Researcher: The target is a Vibrio protein containing a phage tail assembly chaperone-like domain. The site spans a stretch of strand, a helix and their adjoining loops, and the binder is a 123-residue nanobody.

The target sequence, possibly one domain of the protein: MTYTIKTLTDAHGETLYNVPAEPEILMKMGFNAQQAVEMCHAAEQEARWAHIRAERDSTLSQTDFTQVGDAPMTEDKQREFATYRQALRDLPQQFSNPNEVIWPPRPTL

The starting nanobody, numbered sequentially rather than by an antibody scheme: QVQLVETGGGLVQAGGSLRLSCAASGSTFSRYSMGWFRQAPGKEREFVATIISGNGRIYYADSVKGRFTISRDNGKNMVYLQMHSLKPEDTAIYYCAAFPPVEDDSSPGGRYWGQGTQVTVSS

Predicted starting complex, target first:
Amino acid sequence: MTYTIKTLTDAHGETLYNVPAEPEILMKMGFNAQQAVEMCHAAEQEARWAHIRAERDSTLSQTDFTQVGDAPMTEDKQREFATYRQALRDLPQQFSNPNEVIWPPRPTL
Amino acid sequence: QVQLVETGGGLVQAGGSLRLSCAASGSTFSRYSMGWFRQAPGKEREFVATIISGNGRIYYADSVKGRFTISRDNGKNMVYLQMHSLKPEDTAIYYCAAFPPVEDDSSPGGRYWGQGTQVTVSS
């Protein structure tokens, strides 16, 4: 599966959009073989973070109801969800490698 | 050192087809990887397709896979982009690109653009 570099500044300073993350294409854009491989790894990591952030944002949306003033739950349960939601928000800061992300356990109602 | 001239652009209805041509001048065409990029108003220049010199490997942007075909004719120094099932989102200036072989890491590799040809897809 080929990842995409959404925004690429080539060796001449020009901005190119949606360049395939393929070493032989990047080498034609003026990057050496080591740079091209590193750029492809970075594109893969960026895609993995985008997926993690999308899943986190969906989960935050699904649990918004727990944080309203008339939520149908105990104060202790509401606090438990608030802690969970903060752990979700902190995921991109807590982990540098997206493959090592550990998702916080979702509270039960 | 290489000049590229695109032709074949125009106005076409959605679902229609166009074939873009790129004439290359210069004696080293067969050594160059060739490609197509496009630029819609207010956007950055976007990768469309490339055909790699030597191995002949072809890459397409996901947005055009199955609809566009890149090809080259080294005998005529031509590169083509056959476009089918055109959508309004394909509206852009299409640029032919040439990428010389990278022989020396100490200098920036050359990259050549044509002047572009306008493709407009109406609904």

How do they meet?

Modeller: All structures and binding changes here are computed predictions, not experimental observations. The nanobody's framework residues Arg45 and Phe47 form backbone hydrogen bonds with target Tyr17. Its CDR2 loop gathers around Glu24 on the target helix. In its CDR3 loop, Phe99 rests on target Lys28 and Met29, and Arg111 forms salt bridges with target Asp10 and Glu14.

Researcher: Is binding gained or reduced with the nanobody mutations F99I and D105N?

Modeller: Reduced, the predictions say. In CDR3, Ile99 replaces the ring lying against target Lys28 and Met29, while Asn105 neutralizes an aspartate that only grazes target Asn32. The design has no reliable pose, so its new contacts are unknown.

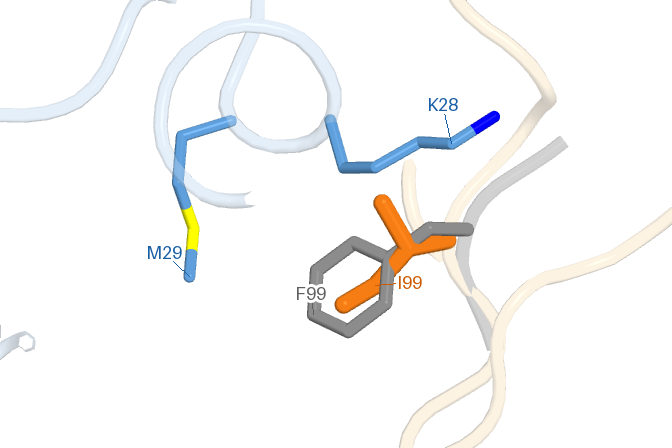
F99I is overlaid on the earlier pose, with the old side chain gray, the new one orange and target Lys28 and Met29 blue. Dashes in these pictures mark polar contacts in a single prediction; only those that persist from model to model count as bonds in the text.

Researcher: What's the verdict on F99S with P108Y?

Modeller: Unfavourable, with weaker predicted binding. Serine leaves little to pack against target Lys28 and Met29, and Tyr108 adds bulk at a CDR3 position with no lasting target contact. Without a trustworthy placement, the cause stays open.

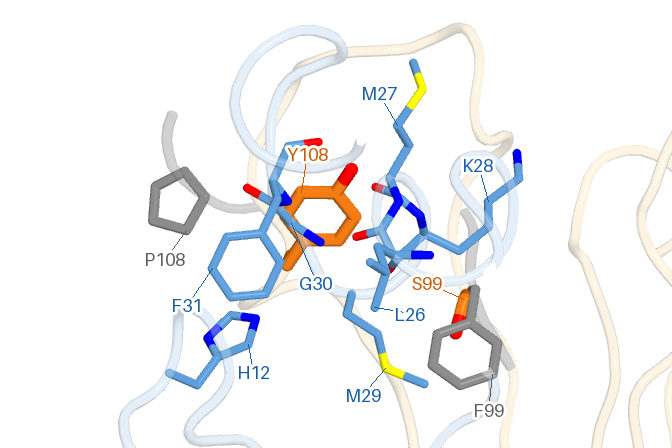
P108Y and F99S are overlaid on the earlier pose near target His12, Lys28 and Met29.

Researcher: Do I52V, R57L and D105Y together hurt or help binding?

Modeller: They are predicted to hurt. In CDR2, Val52 shortens a side chain touching target Glu24, and Leu57 cannot keep arginine's salt bridge to it. Tyr105 puts a ring near target Asn32. Losing the charge pair may matter, but the new arrangement is uncertain.

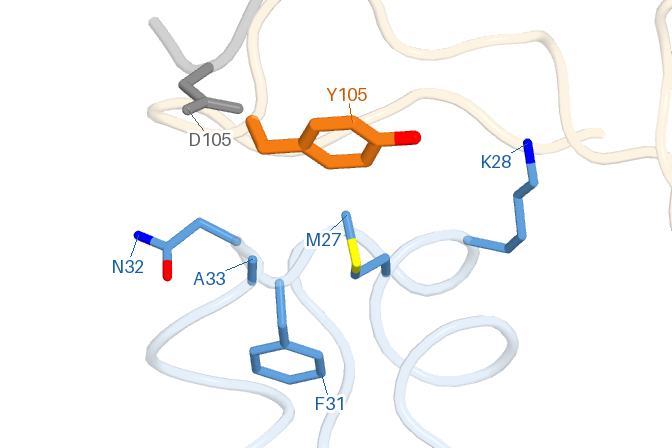
D105Y is superimposed on the earlier pose near target Lys28, Phe31 and Asn32.

Researcher: Estimate whether combining R57Y, Y59N and G110Y improves, impairs or maintains binding.

Modeller: It likely impairs it. The design gives up Arg57's salt bridge and Tyr59, whose ring lies across target Glu22, Glu24 and Ile25 and which hydrogen-bonds to Glu24. Gly110, skimming target His12, becomes bulky. No dependable pose shows what the replacements do.

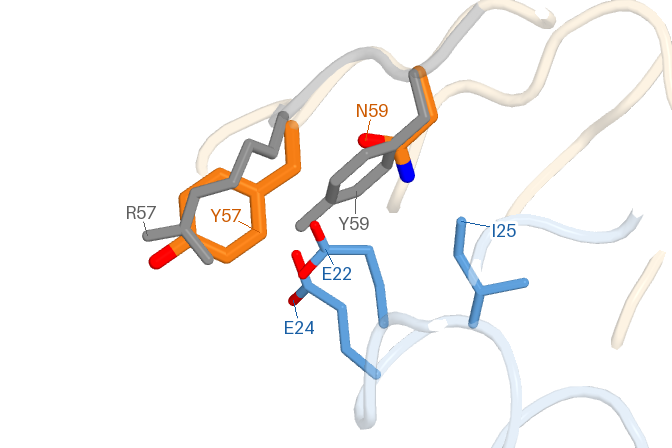
R57Y and Y59N are overlaid on the earlier pose beside target Glu22, Glu24 and Ile25.

Researcher: How should a design with S33T, R57D and F99I rank against the best design so far?

Modeller: Below it in predicted binding, so the starting design stays. Ser33 in CDR1 and Phe99 both originally touch target Lys28. Asp57 puts a negative charge where arginine pairs with target Glu24, so repulsion is plausible, though the pose is unresolved.

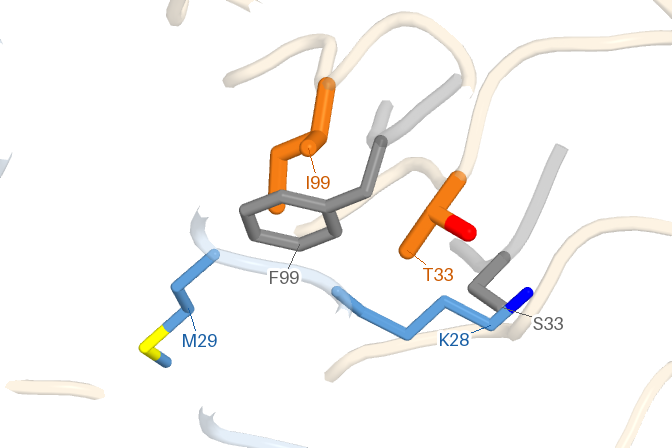
F99I and S33T appear with target Lys28 and Met29.

Researcher: Is binding gained or reduced with F99Y alone?

Modeller: Gained, by prediction, and F99Y is carried forward. Tyr99 still packs against target Lys28, though no longer Met29, and framework Phe47 picks up target Ile25. Tyrosine may suit lysine because its ring can cover the hydrocarbon stem while its hydroxyl tolerates polar surroundings, but no new hydrogen bond appears.

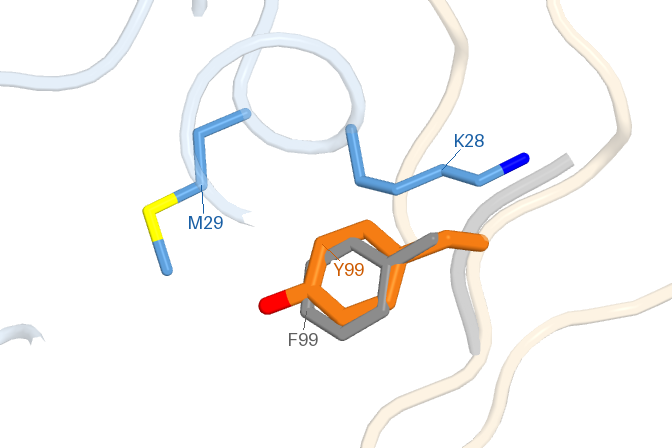
F99Y is shown beside target Lys28 and Met29.

Researcher: What's the verdict on adding N55S, V102D and S106D?

Modeller: Favourable: predicted binding improves, and all three join F99Y. The contacts don't explain it. Ser55 loses asparagine's hydrogen bond to target Glu24, neither CDR3 aspartate holds a steady contact, and binder Ser33 and Arg45 stop packing against target Lys28 and Leu16, respectively.

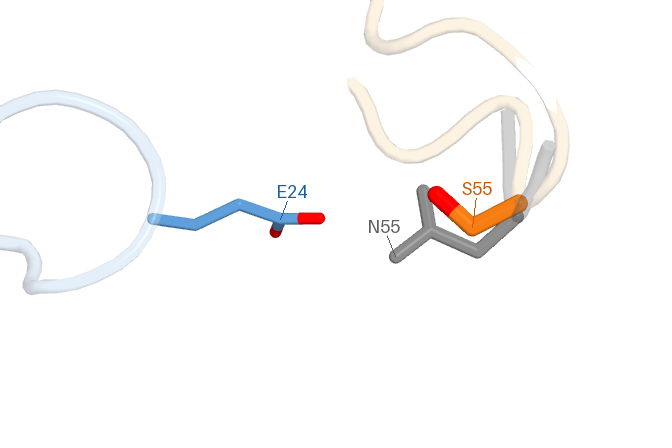
N55S is shown beside target Glu24.

Researcher: Say whether S33A, P100R and R111K hurt or help.

Modeller: Together they hurt predicted binding. Ala33 and the backbone of Arg100 engage target Lys28, which their predecessors only brush. Lys111 keeps the salt bridges to target Asp10 and Glu14 but loses arginine's packing on target His12, and binder Gly109 loses its hydrogen bond there. Binder Tyr59 also stops packing against target Glu24. Such losses may outweigh the gains.

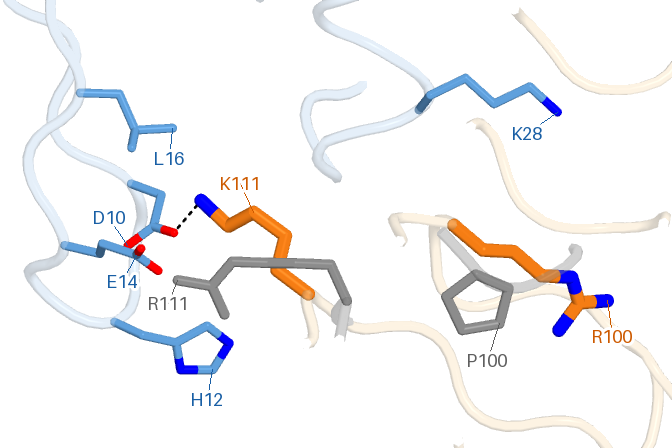
R111K and P100R appear with target Asp10, His12, Glu14 and Lys28.

Researcher: Would you expect I52L, G109P and R111F to improve, impair or maintain binding?

Modeller: They likely impair it greatly. Leu52 still touches target Glu24, and Pro109 keeps the backbone bond to target His12 while adding contact with Ala11. Phe111 settles against target Leu16 and Met29, abandoning the salt bridges to Asp10 and Glu14. Leaving those acids unpaired is the likeliest cost, though it isn't isolated.

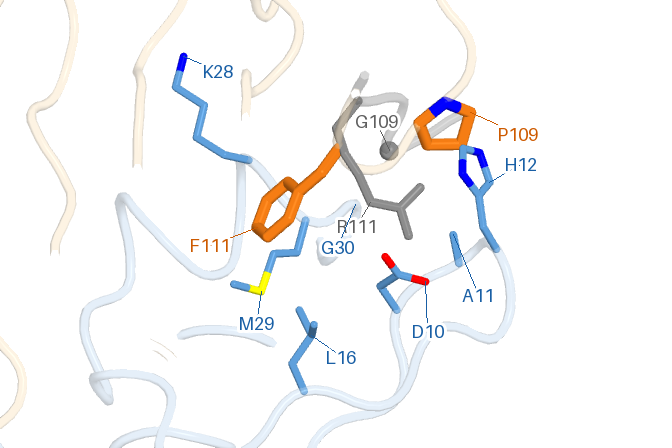
R111F and G109P appear with target Asp10, Ala11, His12, Leu16 and Met29.

Researcher: Where does R57Y with Y59M rank against the best design so far?

Modeller: Far below it, as modelled, and with no credible pose. Tyr57 lacks the charge that pairs with target Glu24, and Met59 lacks tyrosine's ring and hydroxyl. Together they probably loosen CDR2's hold on the helix.

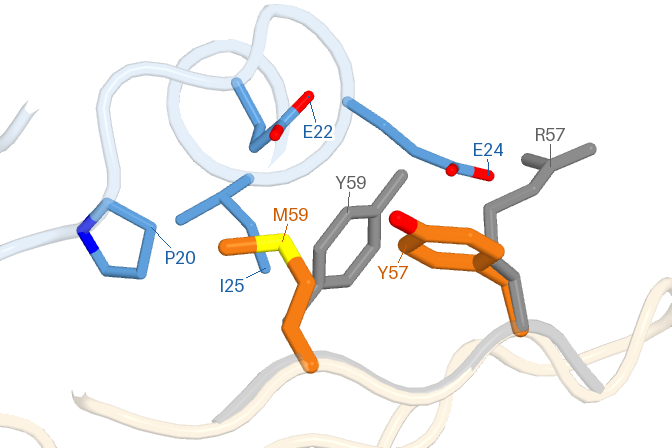
Y59M and R57Y are laid over the earlier pose near target Glu22, Glu24 and Ile25.

Researcher: Is binding gained or reduced with Y99H?

Modeller: Sharply reduced in the prediction. His99 packs against target Lys28 just as tyrosine does, so the contacts alone don't account for the drop. A smaller, more polar ring may cover the lysine's stem less well.

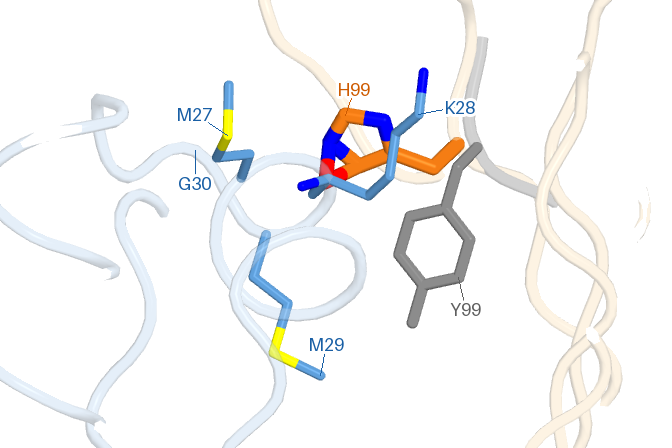
Y99H is shown with target Met27, Lys28, Met29 and Gly30.

Researcher: What's the verdict on R57Y, G109M and G110R?

Modeller: Very unfavourable, with much weaker computed binding. The salt bridge to target Glu24 goes, and long side chains replace both glycines beside target His12, where Gly109 makes a backbone hydrogen bond. Crowding is possible, but the design cannot be placed reliably.

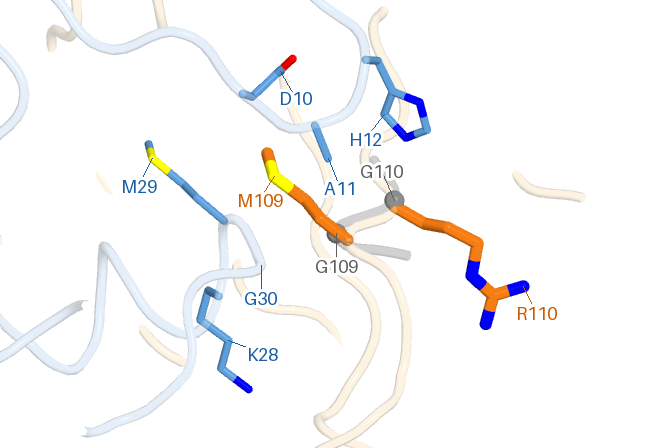
G109M and G110R appear with target Asp10, His12 and Met29.

Researcher: Does I52L with Y59R hurt or help?

Modeller: It is expected to hurt badly. Leu52 reshapes a side chain touching target Glu24, and Arg59 replaces the ring spanning target Glu22, Glu24 and Ile25. The new contacts are uncertain, but the result suggests that a positive charge near these acids is no substitute for the original fit.

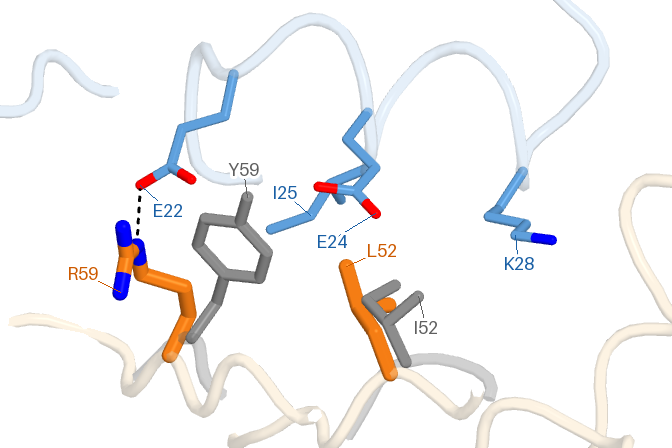
Y59R and I52L appear with target Glu22, Glu24, Ile25 and Lys28.

Researcher: Estimate whether R57H with G110T improves, impairs or maintains binding.

Modeller: It likely improves it, and both mutations enter the best design so far. His57 trades the salt bridge for a hydrogen bond and packing with target Glu24, and binder Ser55 now bonds to that glutamate too, so a salt bridge seems dispensable there. Thr110, like glycine, only grazes target His12, whose hydrogen bond shifts from the binder's Gly109 backbone to Pro108. In the framework, Asp62 gains a bond to target Thr4, while Trp113 loses one to target Glu14. Neither mutation can be credited alone.

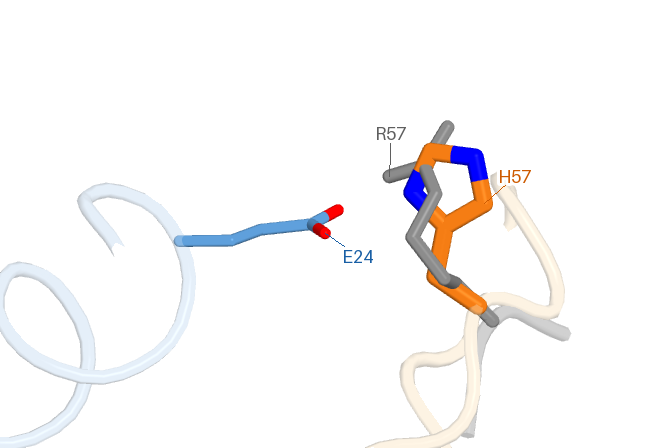
R57H is shown beside target Glu24.

Researcher: How should Y99Q with G109M rank against that design?

Modeller: Far below it in predicted binding. Gln99 removes the ring from target Lys28, and Met109 adds bulk where glycine lightly brushes target residues including His12 and Met29. Either could be costly, and no convincing pose separates them.

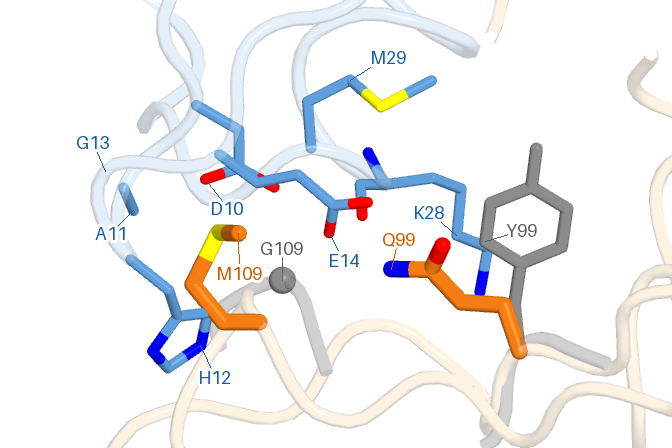
G109M and Y99Q are overlaid on the earlier pose near target His12, Lys28 and Met29.

Researcher: Is binding gained or reduced with I52V, Y59H and P100F?

Modeller: Greatly reduced, as computed. Val52 keeps isoleucine's contacts with target Glu24 and Lys28. His59 still hydrogen-bonds to Glu24 but no longer packs against it, and Phe100 lacks even proline's light touch on Lys28. The framework also loses contacts with target Thr4, Asn18 and Ile25, suggesting a poorer overall seat despite a few gains elsewhere.

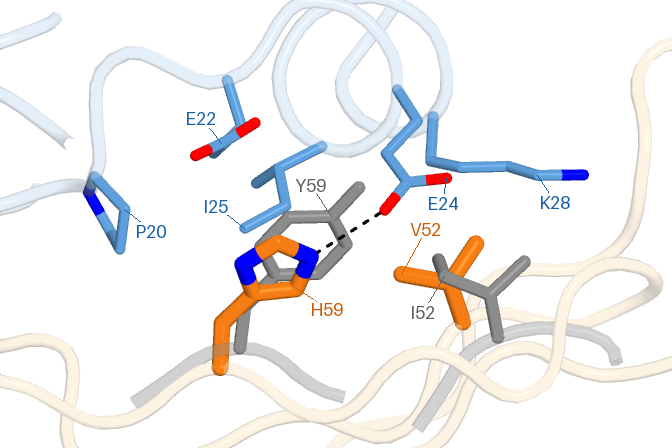
Y59H and I52V appear with target Glu22, Glu24, Ile25 and Lys28.

Researcher: What's the verdict on S33T, S107Y and G109P?

Modeller: Neutral. Predicted binding is about unchanged, and the mutations aren't kept. Thr33, like serine, hardly reaches target Lys28. Tyr107 adds packing on target Ala11 and Gly30, while Pro109 also meets Gly30 and takes over Pro108's backbone bond to target His12. Binder Asp62 loses its bond to target Thr4. The extra packing brings no evident net benefit.

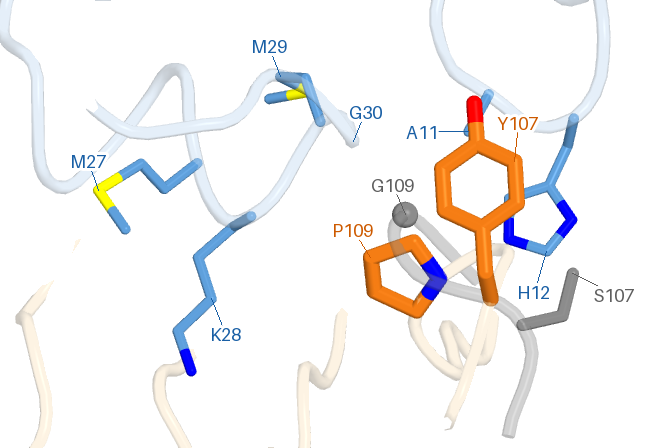
G109P and S107Y appear with target Ala11, His12 and Gly30.

Researcher: Which design is best overall?

Modeller: The one carrying N55S, R57H, F99Y, V102D, S106D and G110T. Its predicted binding is far better than the starting design's, with moderate confidence in the interface.

Its sequence: QVQLVETGGGLVQAGGSLRLSCAASGSTFSRYSMGWFRQAPGKEREFVATIISGSGHIYYADSVKGRFTISRDNGKNMVYLQMHSLKPEDTAIYYCAAYPPDEDDDSPGTRYWGQGTQVTVSS

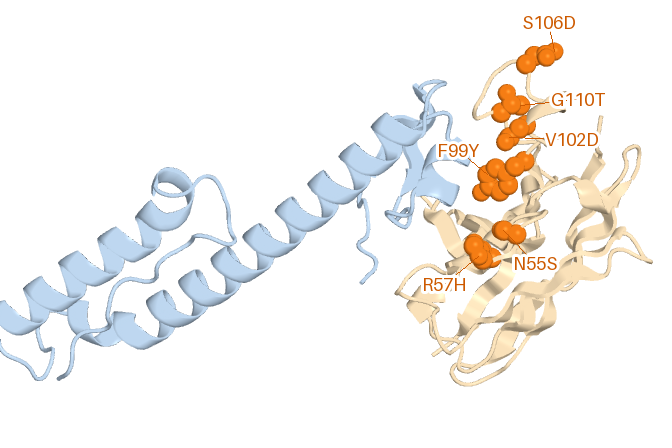
The whole final complex shows the target in pale blue, the binder in pale orange and the mutated side chains as orange spheres.

Researcher: What does this target want from a binder?

Modeller: The predictions favor a framework that pairs its backbone with target Tyr17 through Arg45 and Phe47, while Phe37 covers target Leu16 and Phe47 covers target Val19, Pro20 and Ile25. No mutation tests those positions.

Against target Lys28, they favor a large aromatic ring at binder position 99. This is the clearest lesson, since single mutations put tyrosine above phenylalanine and far above histidine. Binder Asp102 also forms a salt bridge with Lys28 in the final model, though not when first introduced.

Around target Glu24, they favor packing combined with hydrogen-bond donors, supplied by binder Ile52, Ser55, His57 and Tyr59. At target Asp10 and Glu14 they favor the positive charge of Arg111, with the nearby CDR3 backbone bonded to target His12.

They disfavor replacing binder Tyr59 or Arg111, putting leucine, aspartate or tyrosine at 57, and putting methionine at 109. Those warnings all come from combined mutations, so each is less certain than the preference for Tyr99.